# Tuning an antibody against a Caldilineaceae monooxygenase

The target is an antibiotic biosynthesis monooxygenase from a Caldilineaceae bacterium, possibly just one domain of it. The site covers the end of a helix, the following loop and neighbouring strands. The binder is an antibody Fv with chains VH and VL, numbered sequentially along each chain rather than by an antibody scheme.

Target: MIIIGGDMKIKVEHRADAIAAFVAMQQASQAEEGCITYVFSADLEAEDTIHLFEIWEDTETLAAHGQTAHMAAFREKMANYRISANIGRYSAEPAS

Starting design: VH: QVQLQQPGAELVKPGASVKLSCKASGYTFTFYYIHWVKQRPGHGLEWIGEINASNGVTNYNEKIQKKATLTADKSSSTAFMQLSSLTSEDSAVYYCARAGKRKPFDVWGAGTTVTVSS VL: DILLTQSPAILSVSPGERVSFSCRASQSVDIKLHWYQQRTNGSPRLLIKYARFSMSGIPSRFSGSGSGTDFTLSINSVESEDIANYYCQQTYSSPTTFGSGTKLEIK

Predicted complex (target, then binder):
Amino acid sequence: MIIIGGDMKIKVEHRADAIAAFVAMQQASQAEEGCITYVFSADLEAEDTIHLFEIWEDTETLAAHGQTAHMAAFREKMANYRISANIGRYSAEPAS
Amino acid sequence: QVQLQQPGAELVKPGASVKLSCKASGYTFTFYYIHWVKQRPGHGLEWIGEINASNGVTNYNEKIQKKATLTADKSSSTAFMQLSSLTSEDSAVYYCARAGKRKPFDVWGAGTTVTVSS
Amino acid sequence: DILLTQSPAILSVSPGERVSFSCRASQSVDIKLHWYQQRTNGSPRLLIKYARFSMSGIPSRFSGSGSGTDFTLSINSVESEDIANYYCQQTYSSPTTFGSGTKLEIK
């Protein structure tokens, strides 16, 4: 399994539009084959910070995710809203 | 809130047809398949088929007699199943459910009880 | 078609007991095995996806395990609200199929 985790900082003046883009991306990604978990979450303290958590079956399904139309649309919108990202990629197995 | 709304009951005569509806709300209809599942009294769950809400492509359970025709209307976010040439063996609860491609059914309608009687 | 065999057909236990539901596939389904709860007069509810991942809002007493052909749903301390039929489903191969179900009863 592949786990993606991290955060993004967004331009606060665009927060409402950025949230709409995150929701659309989340809904489209959750329907993808091989997507076990896909969620964005607002940081409890930092208004500009959105957390990301994903579980994918394998590297092939994660790679296919990167080629989707909704990913391309999301990247285009996030070019206007995102300041920075700190995202890690991990190979993992369920404990026990 | 994600919902699939189905009418509660349909009473039909043998030999007739019925068109069951499944209205989706709270999510983007075209991102998901709509599945249909039959449950006769005292029986388990039987998969009937699926429709891709974005392009209308269908896939049916080939191991059962085909009685169903699946359609979807994007403008109303509604999926339909037409059952034809009804017999008493078609009396059942019919559920709609949503799922991504080859994924489990995470949202179910309440089901429509179809009763076929003379 | 992949046959899912659930056993036993009926489980009868006392409140607070641990219970396990068995689902066996006729061929490997990898981890693409999912569990549903259906209460009397209710529609199915997805409990566990991909053998072991609990859906949001499912009580922590529910857990799933297994891969390949042998799968288990467990309730570590049964409560009266858990009275229901439990079904497994595979999404590995078309057509998707369901097990025959196991009914949970409380003594």

All structures and binding effects here come from computation, with nothing measured in the laboratory. Each design is made from, and compared with, the best so far, called the parent. Antibody residues carry VH or VL; unlabelled numbered residues are the target's.

## VH p.Phe31Asp/p.Lys103Ile and VL p.Arg52Leu

Q: How does this design compare with the start?

A: It is predicted to bind far more weakly. In the parent, VH Phe31 rests on helical Gln27 and Ala28, VH Lys103 hydrogen-bonds to the backbone of Gln30, Glu32 and Cys35, and VL Arg52 touches Pro94. No reliable pose emerges, so the cause is unclear.

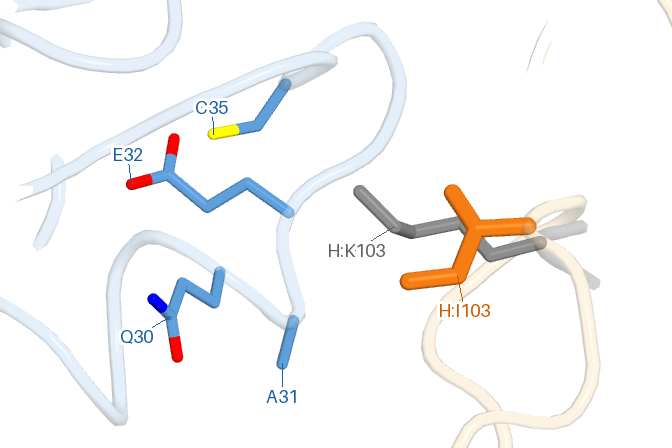
VH p.Lys103Ile near Gln30, Ala31, Glu32 and Cys35, with old side chains gray, new ones orange and target residues blue. Each close-up shows one of several predicted models, with close polar atoms joined by dashes; a bond that most other predictions lack is treated as absent in the text.

## VH p.Gly100Asp and VL p.Phe53Met

Q: What do these changes in CDR-H3 and CDR-L2 do?

A: The calculation strongly disfavors them, leaving the placement uncertain. VH Gly100 only grazes Ala31, where aspartate adds bulk and charge. Flexible methionine may fit Met1, Ile36 and Ile55 less well than the VL Phe53 ring.

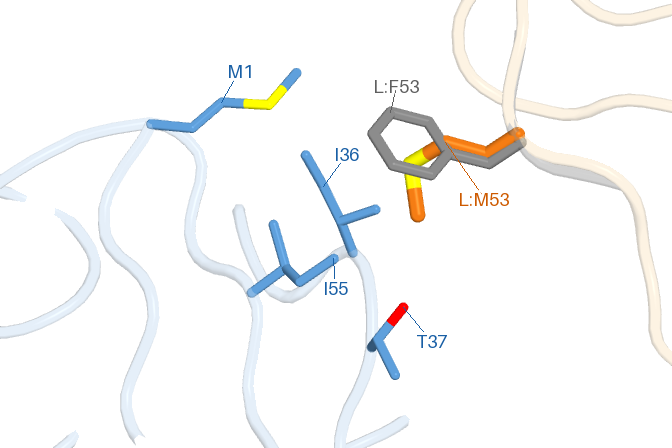
VL p.Phe53Met, overlaid on the parent's pose, near Met1, Ile36 and Ile55.

## VH p.Tyr32Phe/p.Lys103Leu

Q: What comes of two less polar side chains?

A: The design outperforms in silico and becomes the parent. Both residues still pack against Ala31, though VH Leu103 gives up lysine's backbone hydrogen bonds. Nonpolar groups may suit alanine's methyl while costing less to strip of water, but neither change is tested alone. VH Lys101 now lies against Glu33, and VL Asp30 sits near the like-charged Glu57.

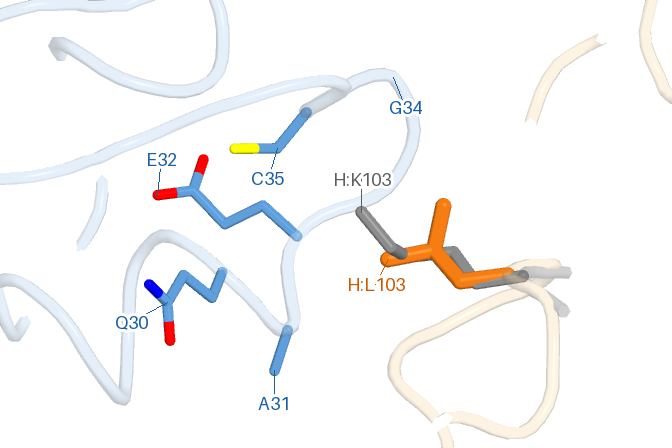
VH p.Lys103Leu beside Gln30, Ala31, Glu32 and Cys35.

## VH p.Thr28Ile/p.Leu103Phe and VL p.Lys49Val

Q: How do three hydrophobic replacements fare?

A: They are predicted to be very harmful, with no dependable pose. VH Thr28 has a backbone hydrogen bond to Gln27 in the parent. Valine cannot reproduce the bond from framework residue VL Lys49 to Ile36's backbone, and phenylalanine may crowd Ala31.

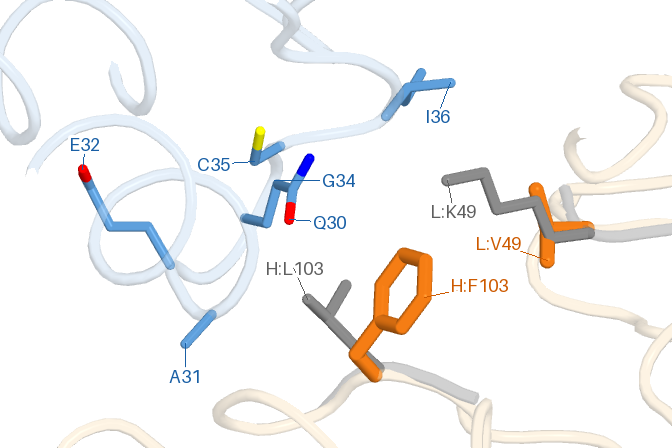
VH p.Leu103Phe and VL p.Lys49Val, overlaid on the parent's pose, near Ala31 and Ile36.

## VH p.Tyr27Gln/p.Lys101Arg/p.Arg102Tyr

Q: What is the effect of this heavy-chain trio?

A: Much weaker binding is predicted, without a trustworthy pose. VH Tyr27 only brushes Gln27, whereas VH Lys101 bonds backbone to backbone with Ala31 and VH Arg102 forms a salt bridge with Glu33. Tyrosine cannot supply that charge, a plausible cost.

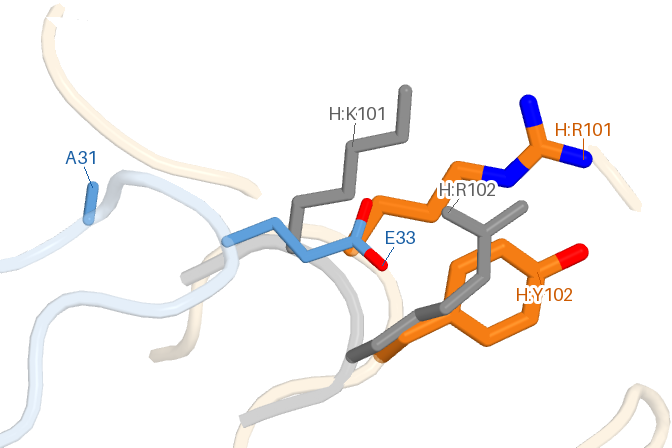
VH p.Lys101Arg/p.Arg102Tyr beside Ala31 and Glu33.

## VH p.Phe31Asp/p.Phe32Tyr/p.Leu103Pro

Q: How do aspartate, tyrosine and proline do together?

A: They underperform badly in silico, and the pose is unresolved. VH Tyr32 already packs on Ala31 in the starting design, so suspicion falls on aspartate putting charge against Gln27 and Ala28, or proline constraining CDR-H3.

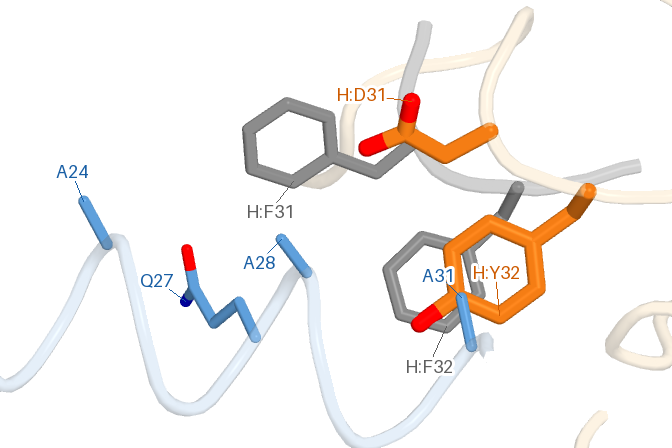
VH p.Phe31Asp/p.Phe32Tyr near Gln27, Ala28 and Ala31.

## VH p.Phe31Leu/p.Gly100Arg and VL p.Tyr50His

Q: What follows from changing three loops at once?

A: The design is heavily disfavored by the calculation, which finds no convincing pose. Leucine keeps VH position 31 nonpolar, but arginine may lack room beside Ala31, and histidine offers Ile36 a smaller, more polar ring than VL Tyr50.

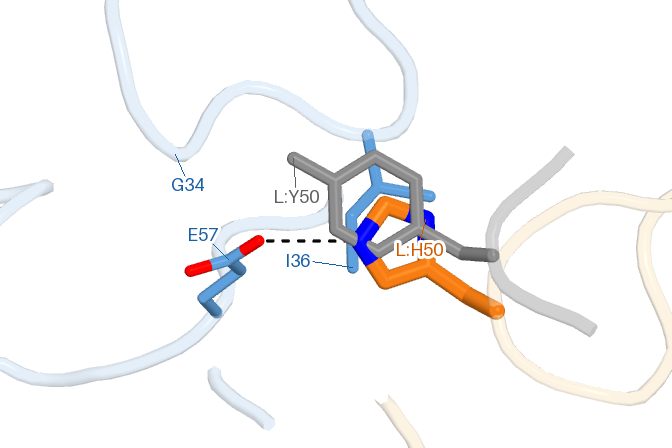
VL p.Tyr50His near Gly34, Ile36 and Glu57.

## VL p.Asp30Lys/p.Phe53Ile

Q: What does this light-chain pair do?

A: The design is predicted to bind more weakly. VL Lys30 removes the like-charge pairing with Glu57 but finds no lasting contact. VL Ile53 keeps Met1 while losing Ile36 and Ile55, suggesting that the ring's reach across this hydrophobic patch matters.

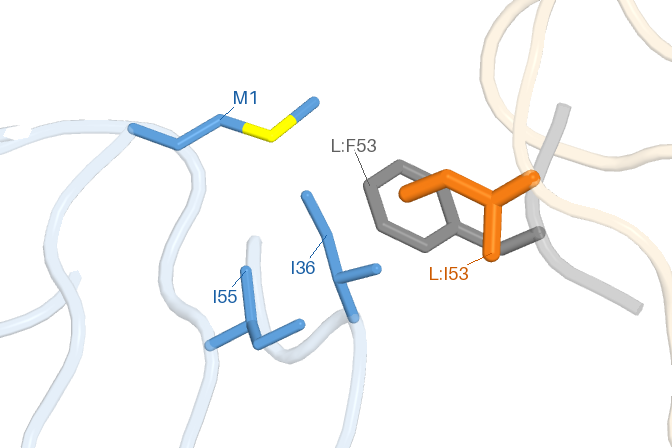
VL p.Phe53Ile beside Met1, Ile36 and Ile55.

## VH p.Phe31Leu/p.Phe32Ile and VL p.Phe53Asp

Q: What happens when three phenylalanines are replaced?

A: Binding is predicted to be far weaker, with no credible placement. The VH changes shrink the side chains covering the target's helix. VL Asp53 would bring charge to Met1, Ile36 and Ile55, probably a poor match for nonpolar residues.

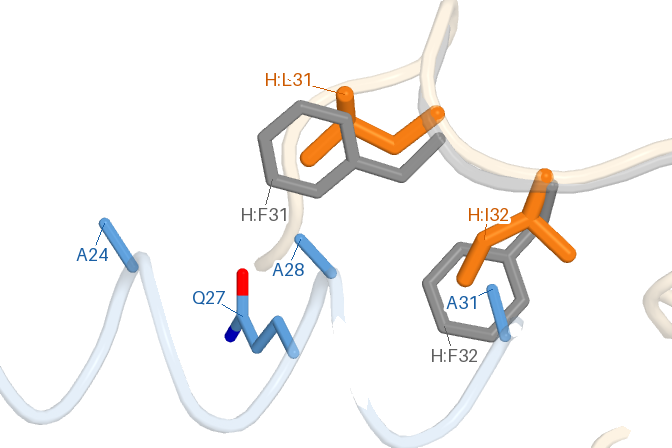
VH p.Phe31Leu/p.Phe32Ile, overlaid on the parent's pose, near Gln27, Ala28 and Ala31.

## VH p.Phe31Leu and VL p.Lys49Arg/p.Tyr50Trp

Q: How do these conservative changes fare?

A: The design is predicted to bind more tightly and becomes the parent. VH Leu31 preserves the packing on Gln27 and Ala28. VL Arg49 keeps the hydrogen bond to Ile36's backbone and adds one to Thr37, while the larger ring of VL Trp50 spreads from Ile36 onto Gly34 and Glu57. These added contacts may explain the gain, though no change is isolated.

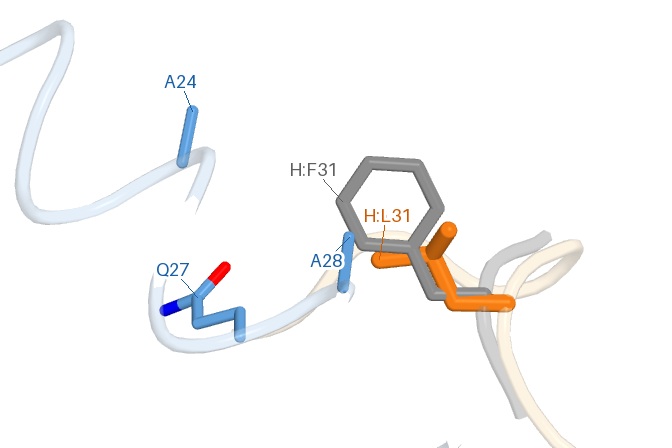
VH p.Phe31Leu beside Ala24, Gln27 and Ala28.

## VH p.Lys101Asn and VL p.Trp50Val

Q: What do two shorter side chains do?

A: The calculation rates them very harmful and settles on no clear pose. Asparagine removes VH Lys101's charge and length beside Glu33, and valine is probably too small to span Gly34, Ile36 and Glu57.

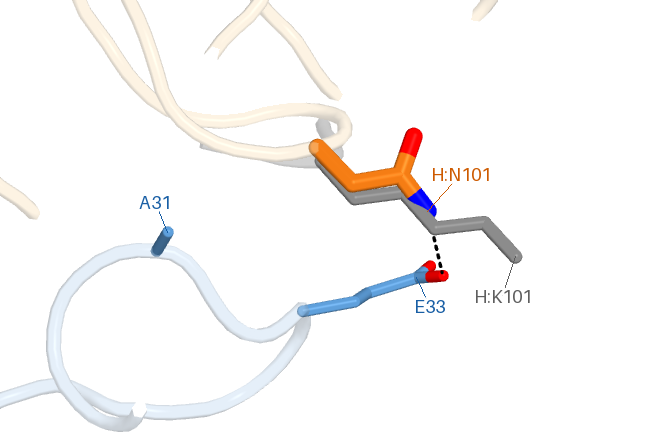
VH p.Lys101Asn beside Ala31 and Glu33.

## VH p.Leu31Lys and VL p.Trp50Leu

Q: How does this pair compare with the parent?

A: It underperforms by a wide margin in silico, with its position uncertain. Lysine brings charge to the packing against Gln27 and Ala28. Leucine is hydrophobic but lacks the broad face of VL Trp50. Either could be responsible.

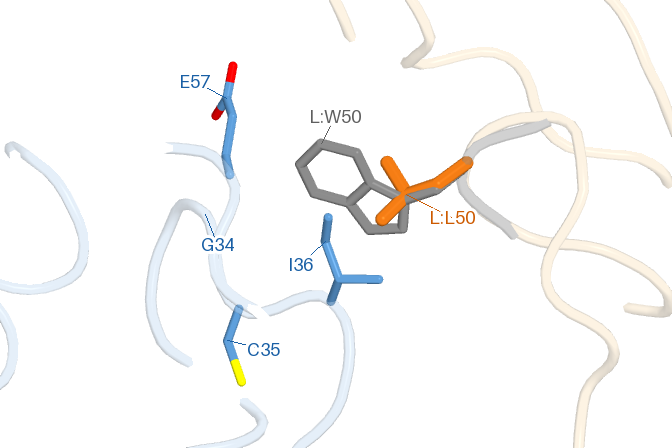
VL p.Trp50Leu, overlaid on the parent's pose, near Gly34, Ile36 and Glu57.

## VH p.Phe32Leu/p.Leu103Lys and VL p.Asp30Asn

Q: What does lysine's return do in this company?

A: Predicted binding is much weaker. VH Lys103 regains its backbone hydrogen bonds but no longer packs on Ala31, which VH Leu32 still touches. VL Asn30 has no steady contact. VL Trp50 gains a hydrogen bond to Glu57 but leaves Gly34, and VH Lys101 loses its backbone bond to Ala31, hinting at a shifted fit.

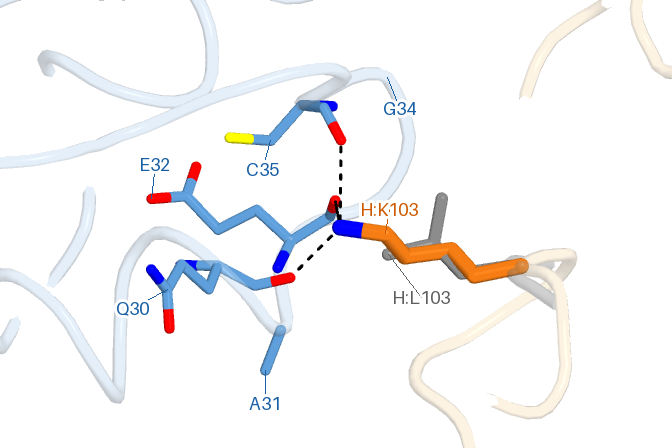
VH p.Leu103Lys beside Gln30, Ala31, Glu32 and Cys35.

## VH p.Leu103Pro and VL p.Arg49Lys/p.Trp50Tyr

Q: What comes of proline with two original light-chain residues?

A: The combination is strongly disfavored by the calculation. Reverting VL presumably forfeits the Thr37, Gly34 and Glu57 contacts. Both residues support a pose in earlier designs, so the lack of a firm one here points tentatively to proline.

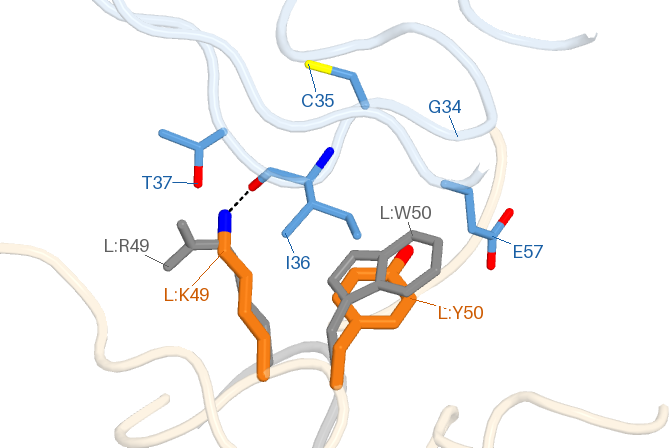
VL p.Arg49Lys/p.Trp50Tyr near Gly34, Ile36, Thr37 and Glu57.

## VH p.Leu103Lys and VL p.Arg49Lys/p.Arg52Leu

Q: How do two lysines and a leucine fare?

A: The design underperforms in silico. VH Lys103 again trades Ala31 packing for backbone bonds. VL Lys49 holds Ile36 but loses Thr37, and VL Leu52 still meets Pro94. VL Trp50 exchanges Gly34 for a Glu57 hydrogen bond, and VL Asp30 no longer lies near Glu57. The losses apparently outweigh the gains.

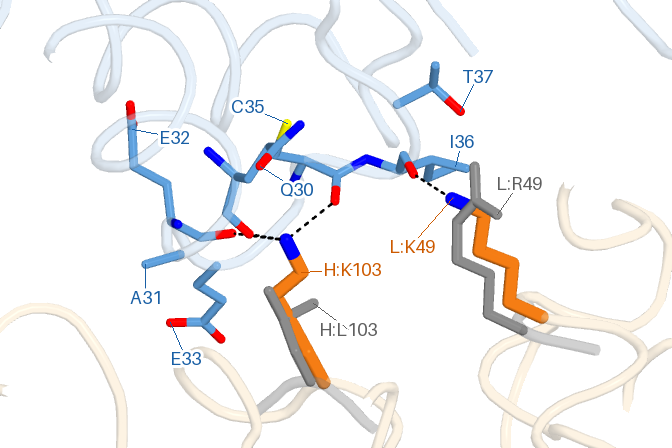
VH p.Leu103Lys and VL p.Arg49Lys near Gln30, Glu32, Cys35, Ile36 and Thr37.

## VH p.Lys101Tyr/p.Leu103Asn

Q: What do neutral polar residues do in CDR-H3?

A: They are predicted to weaken binding greatly. VH Tyr101 keeps the Ala31 backbone bond and Glu33 packing, but without a complementary charge. VH Asn103 swaps Ala31 packing for a hydrogen bond to Glu32's backbone, which may be a poor trade.

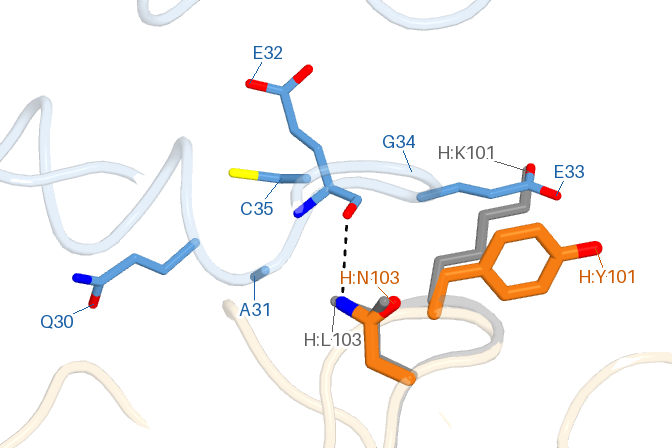
VH p.Lys101Tyr/p.Leu103Asn beside Ala31, Glu32 and Glu33.

## VH p.Leu103Met and VL p.Arg49Pro

Q: What is the result with methionine and proline?

A: The pair is predicted to be very harmful and yields no reliable pose. Methionine is a mild substitute beside Ala31. Proline, the likelier cause, cannot donate VL Arg49's hydrogen bonds to Ile36 and Thr37 and may distort the framework.

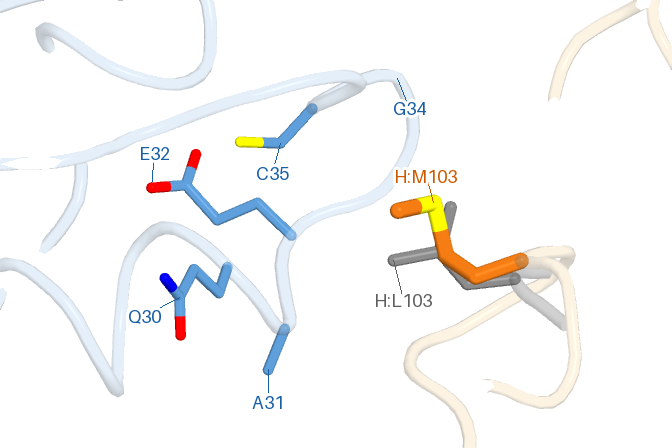
VH p.Leu103Met near Gln30, Ala31, Glu32 and Cys35.

## VH p.Lys101Arg/p.Leu103Tyr and VL p.Phe53Ile

Q: How do a bulkier CDR-H3 and a slimmer CDR-L2 combine?

A: The calculation sharply disfavors them, leaving the pose in doubt. Arginine preserves the charge near Glu33, but tyrosine may crowd Ala31, and VL Ile53 misses Ile36 and Ile55 in its earlier appearance.

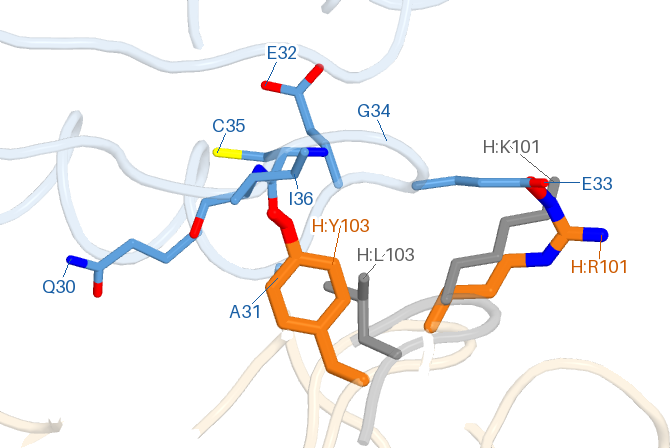
VH p.Lys101Arg/p.Leu103Tyr near Ala31, Glu32 and Glu33.

## What this target wants

The best design carries VH p.Phe31Leu/p.Tyr32Phe/p.Lys103Leu and VL p.Lys49Arg/p.Tyr50Trp. It is predicted to bind far more tightly than the start, with moderate confidence in the modelled interface.

Final design: VH: QVQLQQPGAELVKPGASVKLSCKASGYTFTLFYIHWVKQRPGHGLEWIGEINASNGVTNYNEKIQKKATLTADKSSSTAFMQLSSLTSEDSAVYYCARAGKRLPFDVWGAGTTVTVSS VL: DILLTQSPAILSVSPGERVSFSCRASQSVDIKLHWYQQRTNGSPRLLIRWARFSMSGIPSRFSGSGSGTDFTLSINSVESEDIANYYCQQTYSSPTTFGSGTKLEIK

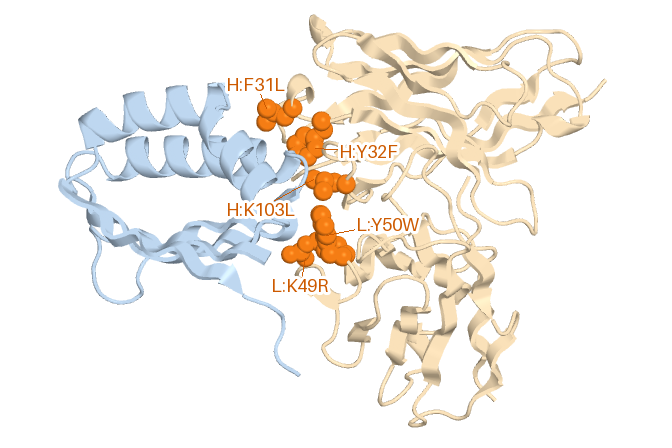
The final complex, with the target pale blue, the binder pale orange and side chains that differ from the start as orange spheres.

On the helix, the predictions favor nonpolar packing: VH Leu31 on Gln27 and Ala28, and VH Phe32 and VH Leu103 on Ala31. Around the acidic loop residues they favor positive charge, with VH Lys101 and VH Arg102 at Glu33 and VL Lys32 forming a salt bridge with Glu57. On the strands they favor a long hydrogen-bond donor, VL Arg49, reaching Ile36 and Thr37, and broad aromatics: VL Trp50 over Gly34, Ile36 and Glu57, and VL Phe53 over Met1, Ile36 and Ile55. VL Arg52 rests on Pro94.

Because changes always come in groups, individual preferences remain inferences. The predictions argue against charge at VH position 31, replacing VH Gly100 with a charged residue, proline or aromatic rings at VH position 103, and smaller side chains at VL positions 49, 50 and 53.